# Fitting a nanobody to Imm1

We start with a nanobody modelled against Imm1, a bacterial immunity protein, with all three CDR loops and part of the framework in contact. Every structure here is computed, and every verdict on binding comes from a prediction of the interface, with nothing measured.

The target: MSQPWVILTRRYGGDTRSPSVAQLAEAVAELYHEILPGMTENDYAEHGAASLCHGFDDGPMYVLEVDRLREVTWEEWGDQDYEQELAPPRRMREVTEDQALRLWSWLAEGQIDRVRSLPWE

The starting nanobody: QVQLVESGGGLVQAGGSLRLSCAASGNTFSRYRRGWYRQTPGSQRELVATIYIGPSGTAGNTNYVDSVKGRFTISGDNAKNTVYLQMSSLKPEDTAVYYCNLHAIDKGSPGRYYYWGQGTQVTVSS

Predicted structure:
């Protein structure tokens, strides 16, 4: 059976394989709350999102992107290289920090069907 | 580096139409989304429409916010690296600054990037 893998990519880049719950929480918190000296609104807009990927060696990859606007995007890909979009992206707005962490935790645990069945827009 | 330039904004009466354009230069990504967002003073930028562009340059899935479905259409011209937002049946509540973006989703550092234009004003009078 192909092995699943999980990668967190934070808003400034950098991949964390098999992230802990604490690492997921830190990434959501920095999206929602971080203010750095010298950063402009444009800098935050350019680095406004982080993603968690749950993928399989032989094909499908599922992605939850969380952004600073408190929107979450659900993506389903038939490959690991973003070539085959299986469905239009689905969005959820006004997502709280706790809800975003819960969504990422479900995806990290491989609960694909649970995430897919949520009331996406 | 990717640069985006919006054009086509202006003043229009309710019920009218406008076509916004967004030309991209410097794009080296083969998998990305192009989009339109809008913002009014005192509010956060909100999604209006997106379109996926795959490795063949062929437009894929589109997505729209509910308030514009049936009235707005996003489309692309791959040869010109340009996306359009055709806006019809405009309402005063569509008044906003409209920003285009390019959302790079290729595998590669440094993660997922949003490139933004400077915005174009759309004003819909009653």
């Amino acid at each position: 059976m192909s092995q699943p893998w999980v990668i967190l990519t934070r808003r400034y880049g950098g991949d964390t394989r098999s992230p802990s719950v604490a690492q997921l929480a830190e990434a959501v918190a920095e999206l929602y709350h971080e203010i750095l000296p010298g950063m402009t609104e444009n800098d935050y807009a350019e680095h406004g999102a982080a993603s968690l990927c749950h993928g399989f060696d032989d094909g499908p990859m599922y992605v939850l992107e969380v952004d600073r606007l408190r929107e979450v995007t659900w993506e389903e890909w038939g490959d690991q290289d973003y070539e085959q979009e299986l469905a239009p992206p689905r969005r959820m707005r006004e997502v709280t920090e706790d809800q975003a962490l819960r969504l990422w935790s479900w995806l990290a645990e491989g609960q694909i069907d649970r995430v897919r069945s949520l009331p996406w827009e | 580096q990717v640069q985006l330039v919006e054009s086509g904004g202006g003043l229009v009466q309710a019920g009218g139409s406008l076509r916004l354009s967004c030309a991209a230069s410097g794009n080296t990504f083969s998998r990305y989304r192009r989009g339109w967002y809008r913002q009014t003073p005192g509010s956060q930028r909100e999604l209006v429409a997106t379109i996926y562009i795959g490795p063949s340059g062929t437009a894929g899935n589109t997505n729209y916010v509910d308030s514009v479905k049936g009235r707005f259409t996003i489309s692309g011209d791959n040869a010109k690296n340009t996306v359009y937002l055709q806006m019809s049946s405009l309402k005063p509540e569509d008044t906003a600054v409209y920003y285009c973006n390019l959302h790079a989703i290729d595998k590669g550092s440094p993660g997922r990037y949003y490139y933004w234009g400077q915005g174009t004003q759309v004003t819909v009078s009653s």

Numbering runs sequentially along each chain and follows no antibody scheme. The binder's CDR3 brings His103, Arg112 and Tyr114 to target Glu65, while Arg33 in CDR1 pairs with target Glu75 and Glu85. In CDR2, Tyr52 rests against target Trp77, and the framework reaches the target's Pro89 and Arg91. Each variant is built on the best design so far, which we call the reference, and compared with it.

## CDR3 and neighbouring CDR1

Let's change binder tyrosine 114 to methionine. The tyrosine lies against target Ala49 and Glu65, hydrogen-bonds to that glutamate, and shares a backbone hydrogen bond with target Glu46. The substitution is predicted to weaken binding greatly. The model cannot place this variant reliably, so we cannot tell whether any particular lost contact is responsible.

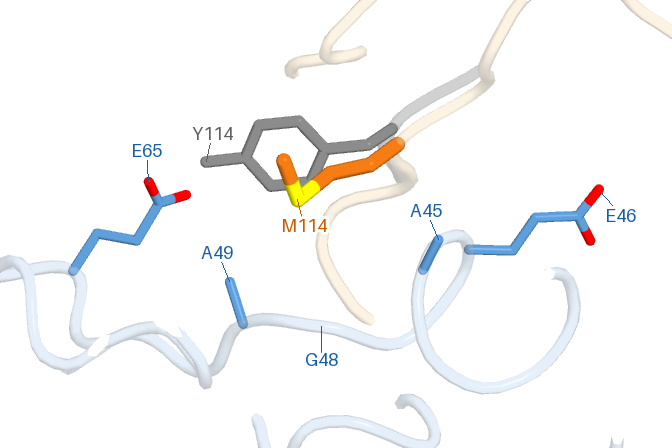
Binder tyrosine 114 (old side chain, gray) to methionine (new side chain, orange), with target residues in blue, including Glu46, Ala49 and Glu65. The close-ups each come from a single predicted structure, whose polar contacts are dashed; the text follows the consensus of the predictions, so the two can differ.

Now take binder proline 110, which only brushes target Tyr12 and Gly13, to arginine. This variant comes out ahead in the prediction and becomes the reference. The arginine lies along target Trp5 and Ile7 and forms a salt bridge with Asp15, so its length and charge probably both help. Elsewhere, binder Tyr115 meets target Glu46, while some packing is lost, including binder Gln44 against target Leu69.

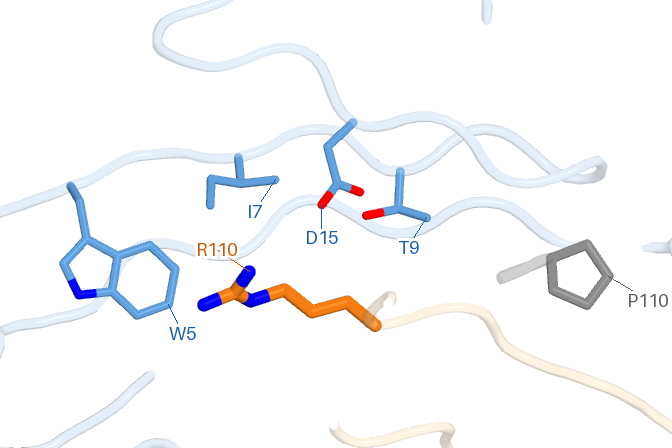
Proline 110 to arginine near target Trp5, Ile7 and Asp15, with the old binder laid onto the new pose.

In CDR1, we change tyrosine 32, which has no consistent contact with the target, to lysine. By the model, the variant is far less likely to bind, and no dependable complex emerges. The contacts don't explain this, though the ring may support the binder's own loops.

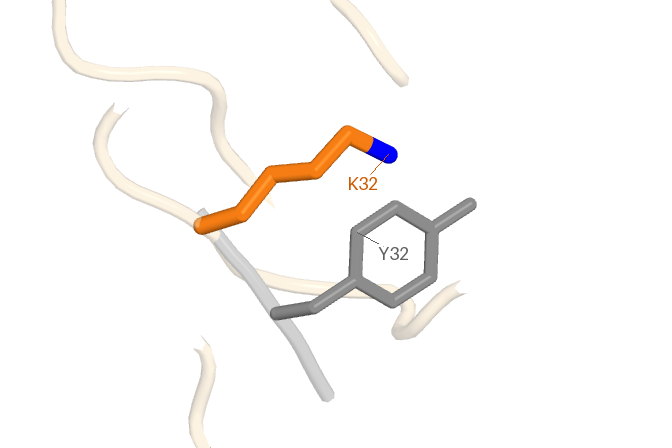
Tyrosine 32 to lysine, with no target residue near enough to draw.

Back in CDR3, we change glycine 111, which grazes target Thr9, to isoleucine. The result is superior by the score, so Ile111 joins Arg110 in the reference. The new side chain nestles against target Tyr12 and Gly13, plausibly burying surface that glycine has no side chain to cover.

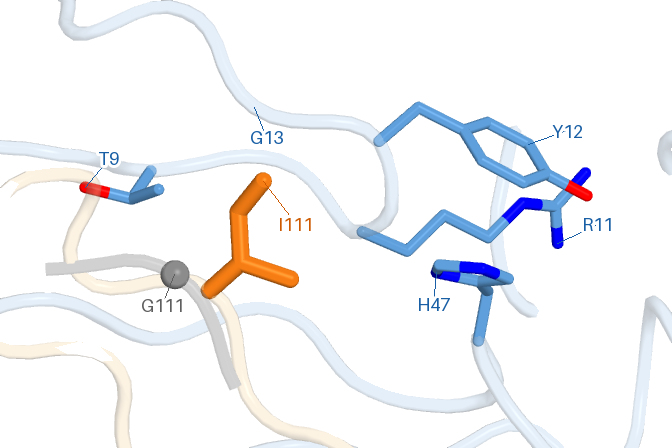
Glycine 111 to isoleucine, beside target Thr9, Tyr12 and Gly13.

Consider binder histidine 103 to lysine. The histidine hydrogen-bonds to target Glu65. The substitution is predicted to be severely damaging, and it leaves the binder's placement uncertain. Lysine would complement the glutamate's charge, so the site may depend more on the shape and bonding geometry of the compact ring.

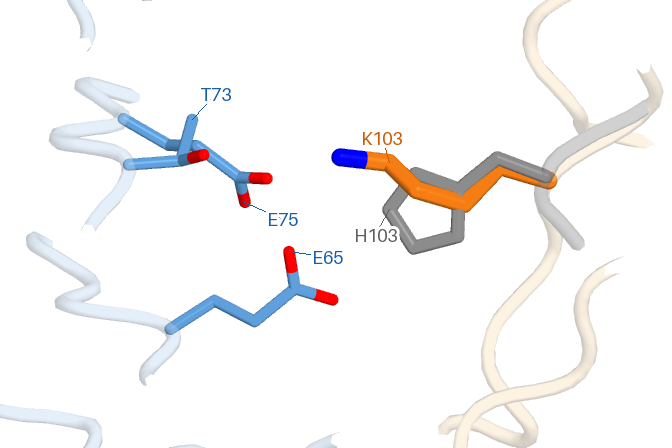
Histidine 103 to lysine near target Glu65 and Glu75, with the variant laid onto the earlier pose.

## The edges of CDR2 and CDR1

In CDR2, we change serine 56 to glycine. The serine has no regular partner on the target. This variant falls far behind in the prediction. Glycine finds no partner either, so direct contacts offer no explanation; a floppier loop is one possibility.

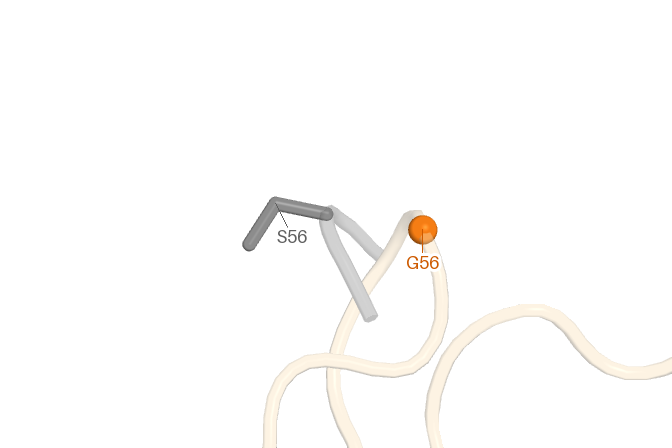
Serine 56 to glycine, with the old binder laid onto the new pose and no target residue within drawing range.

Next comes binder arginine 31 to histidine. The arginine hydrogen-bonds to the backbone of target Asp81 and leans on Tyr82. The variant is inferior by the score, although histidine keeps both contacts and binder Tyr114 regains packing against target Glu65. Perhaps a mostly neutral histidine suits the target's acidic Asp81 and Glu83 less well than a positive arginine does.

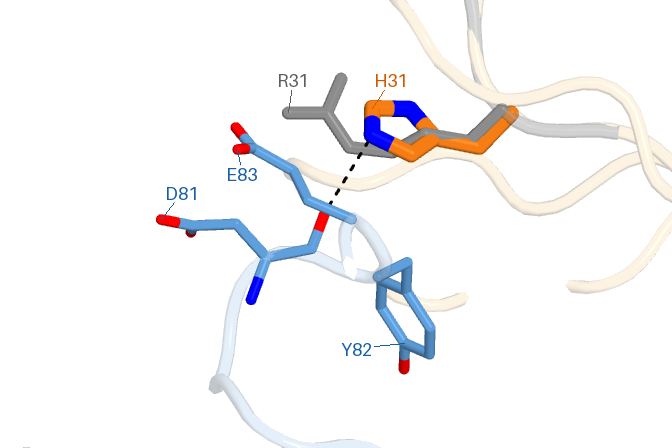
Arginine 31 to histidine, beside target Asp81, Tyr82 and Glu83.

## CDR3 along target Glu46 and Glu65

With Arg110 and Ile111 in place, we return to binder tyrosine 114 to methionine. Here the tyrosine touches target Ala49 and hydrogen-bonds to Glu65 and the backbone of Glu46. Again the substitution is predicted to weaken binding sharply, and there is no trustworthy structure to inspect. The improvements earlier in the loop are apparently not enough to accommodate it.

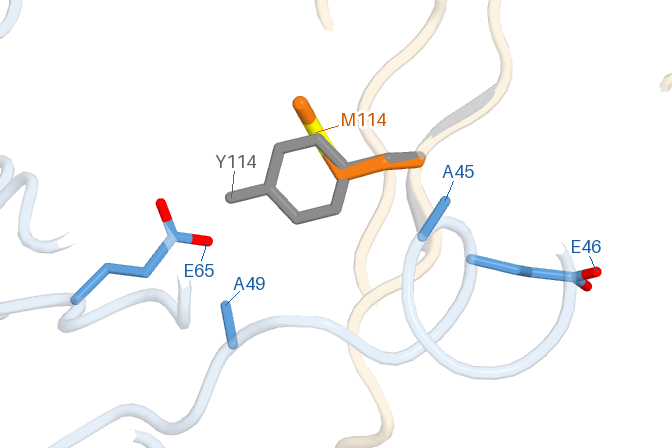
Tyrosine 114 to methionine near target Glu46, Ala49 and Glu65, with the variant laid onto the earlier pose.

The next variant combines binder arginine 110 to lysine, tyrosine 113 to proline and tyrosine 114 to phenylalanine. In the reference, Arg110 now lies against target Ile7 and Thr9, Tyr113 meets target His47, and Tyr114 has the contacts we just saw. The combination is much less likely to bind, by the model, which settles on no clear arrangement. Proline could distort the backbone beside the bond to target Glu46, but we cannot separate the three effects.

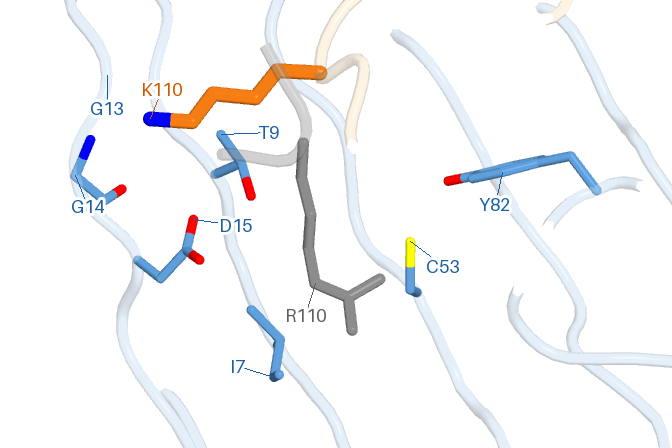
Arginine 110 to lysine, with target residues including Ile7, Thr9 and Asp15.

What about binder tyrosine 115 to arginine? The tyrosine rests against target Glu46. The prediction puts this variant far behind, without a reliable docking position. Offering the glutamate a positive partner is evidently not enough, and the ring's flat surface may matter more.

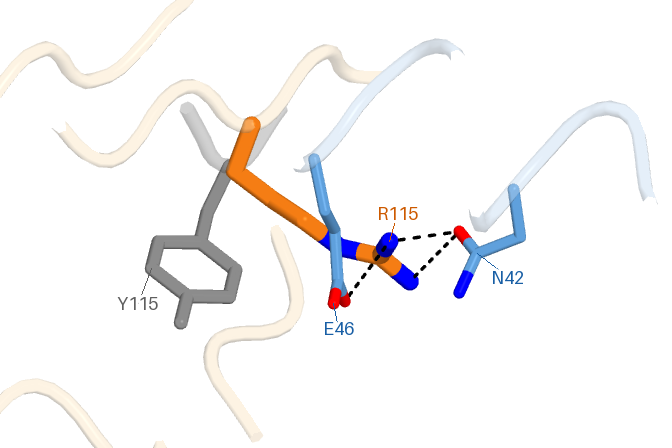
Tyrosine 115 to arginine, beside target Asn42 and Glu46.

Now we change binder histidine 103, the hydrogen-bond partner of target Glu65, to aspartate. This is predicted to weaken binding, though less drastically than lysine does. The aspartate sits close to Glu65, so a favorable bond probably gives way to repulsion between negative charges.

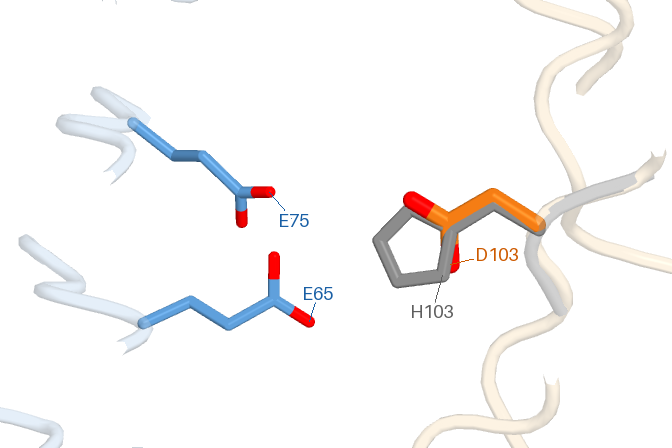
Histidine 103 to aspartate, beside target Glu65 and Glu75.

## CDR2 and CDR3 around target Trp77

Take binder tyrosine 52 to glycine, isoleucine 105 to valine and arginine 112 to alanine together. Tyr52 lies against target Trp77 and Glu85 and hydrogen-bonds to the backbone of target Tyr82. Ile105 touches that same Tyr82, and Arg112 forms salt bridges with target Glu65 and Glu75. The variant is far inferior by the score and yields no convincing complex. Removing packing and charge pairing at once is a likely cause, though each substitution's share is unknown.

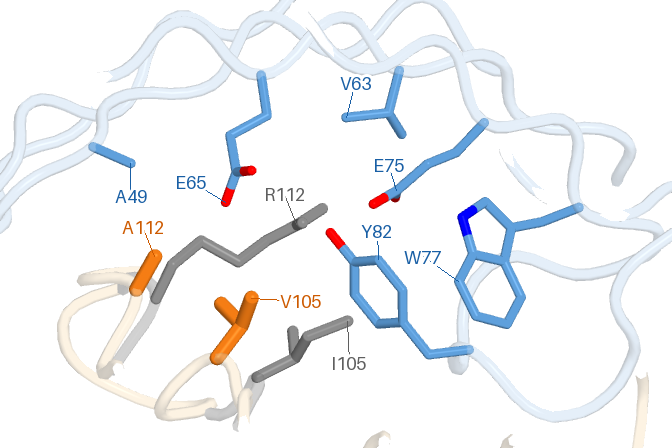
Arginine 112 to alanine and isoleucine 105 to valine near target Glu65, Glu75, Trp77 and Tyr82, with the variant laid onto the earlier pose.

Another combination changes binder tyrosine 52 to phenylalanine, tyrosine 114 to arginine and tyrosine 115 to alanine. Their target partners include Trp77, Glu65 and Glu46, respectively. This set is predicted to be highly damaging, and how it would sit is unresolved. Losing two adjacent rings may unsettle CDR3, but the variant isolates none of the changes.

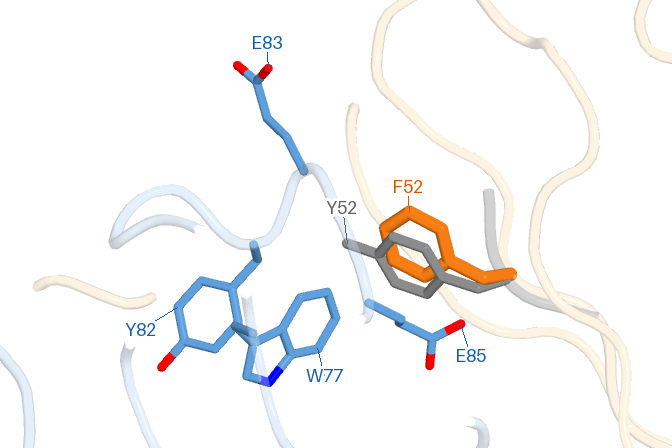
Tyrosine 52 to phenylalanine near target Trp77, Tyr82 and Glu85, with the variant laid onto the earlier pose.

Now combine binder tyrosine 52 to phenylalanine, isoleucine 53 to tyrosine and tyrosine 114 to methionine. Tyr52 contacts target Trp77, Tyr82 and Glu85, Ile53 has no lasting partner, and Tyr114 contacts target Glu46, Ala49 and Glu65. Together, these substitutions are predicted to strengthen binding, and all three enter the reference.

Phe52 keeps the packing against target Trp77 and Glu85 but loses the hydrogen bond. Tyr53 makes no steady contact, Met114 retains only the backbone bond to target Glu46, and binder Arg33 gains packing against target Glu75. These contacts don't readily explain the gain. Since Met114 alone fares badly twice, its effect seems to depend on the accompanying CDR2 changes.

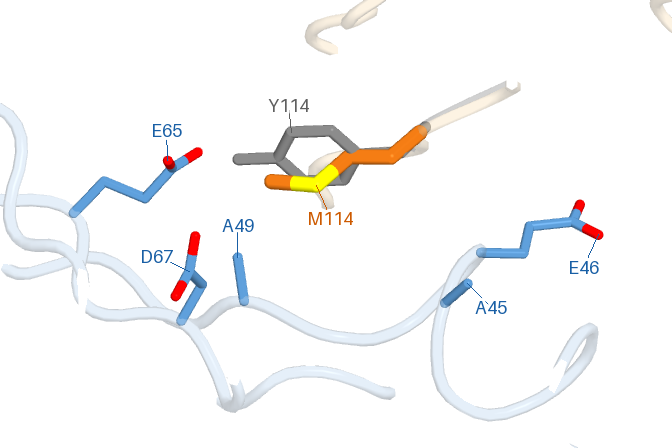
Tyrosine 114 to methionine, with target residues including Glu46, Ala49 and Glu65.

Further along CDR2, we change glycine 54 to alanine. The glycine has no persistent contact with the target. By the model, this variant is far less likely to bind. Alanine adds no contact of its own, and although binder Lys107 gains a salt bridge to target Asp81, binder Arg33, Pro55 and Asn61 lose packing against target Glu75, Glu83 and Glu85, respectively. The loop may need a backbone shape that glycine adopts more easily.

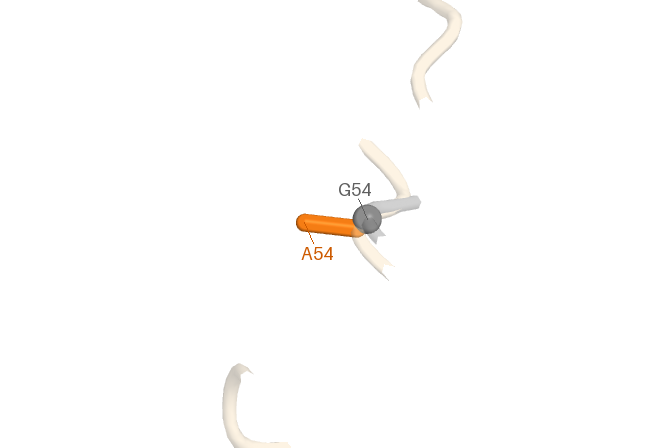
Glycine 54 to alanine, with the old binder laid onto the new pose and no target residue close enough to show.

## The side chain facing target Glu65

On this reference, we revisit binder histidine 103 to lysine. The histidine still hydrogen-bonds to target Glu65. Once more the variant comes out far behind in the prediction, with no well-defined placement. That supports the inference that the site favors histidine's geometry over a long, flexible cation.

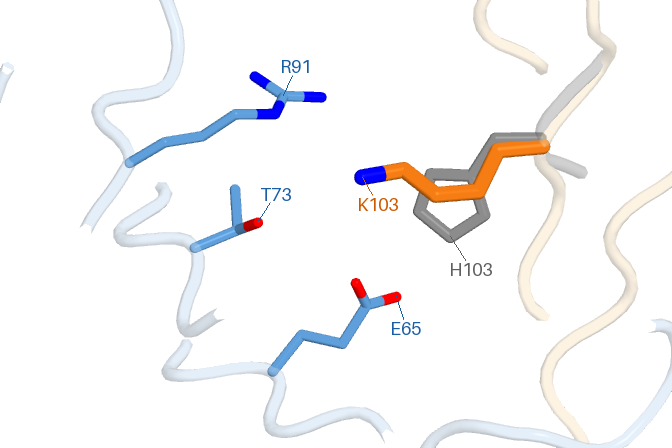
Histidine 103 to lysine near target Glu65, Thr73 and Arg91, with the variant laid onto the earlier pose.

## The whole interface

The best design carries Phe52, Tyr53, Arg110, Ile111 and Met114. It is far more likely to bind than the start, by the model, and its interface is predicted with confidence.

Its sequence: QVQLVESGGGLVQAGGSLRLSCAASGNTFSRYRRGWYRQTPGSQRELVATIFYGPSGTAGNTNYVDSVKGRFTISGDNAKNTVYLQMSSLKPEDTAVYYCNLHAIDKGSRIRYMYWGQGTQVTVSS

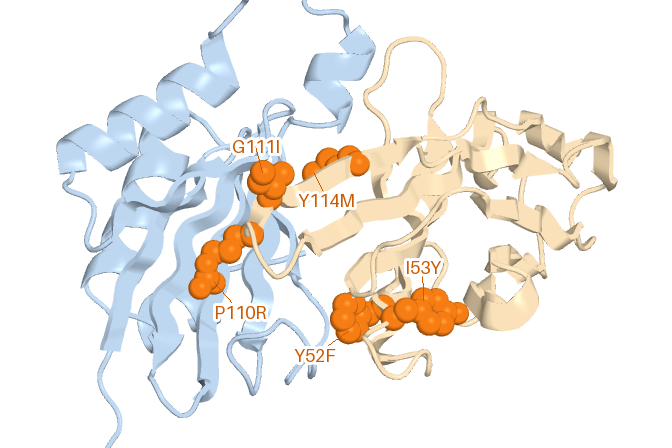
The final complex, with the target pale blue, the binder pale orange and the side chains that differ from the start as orange spheres.

So what does Imm1 want from a binder? The predictions favor arginines facing its acidic surface: binder Arg31 at target Glu83, Arg33 at Glu75 and Glu85, and Arg112 at Glu65 and Glu75, with binder His103 also bonding to Glu65. In CDR3, they favor a long, positive side chain at 110 that reaches target Ile7 and Asp15, and a hydrophobic one at 111 against target Tyr12. The favored design also keeps aromatic rings at binder positions 52 and 115, against target Trp77 and Glu46 respectively, and a backbone bond from 114 to that same Glu46.

The predictions argue against lysine or aspartate at binder position 103, histidine at 31 and arginine at 115, and they accept Met114 only alongside Phe52 and Tyr53. They also favor keeping binder Tyr32, Gly54 and Ser56, where the substitutions we have seen are costly even though these residues make no steady contact with the target.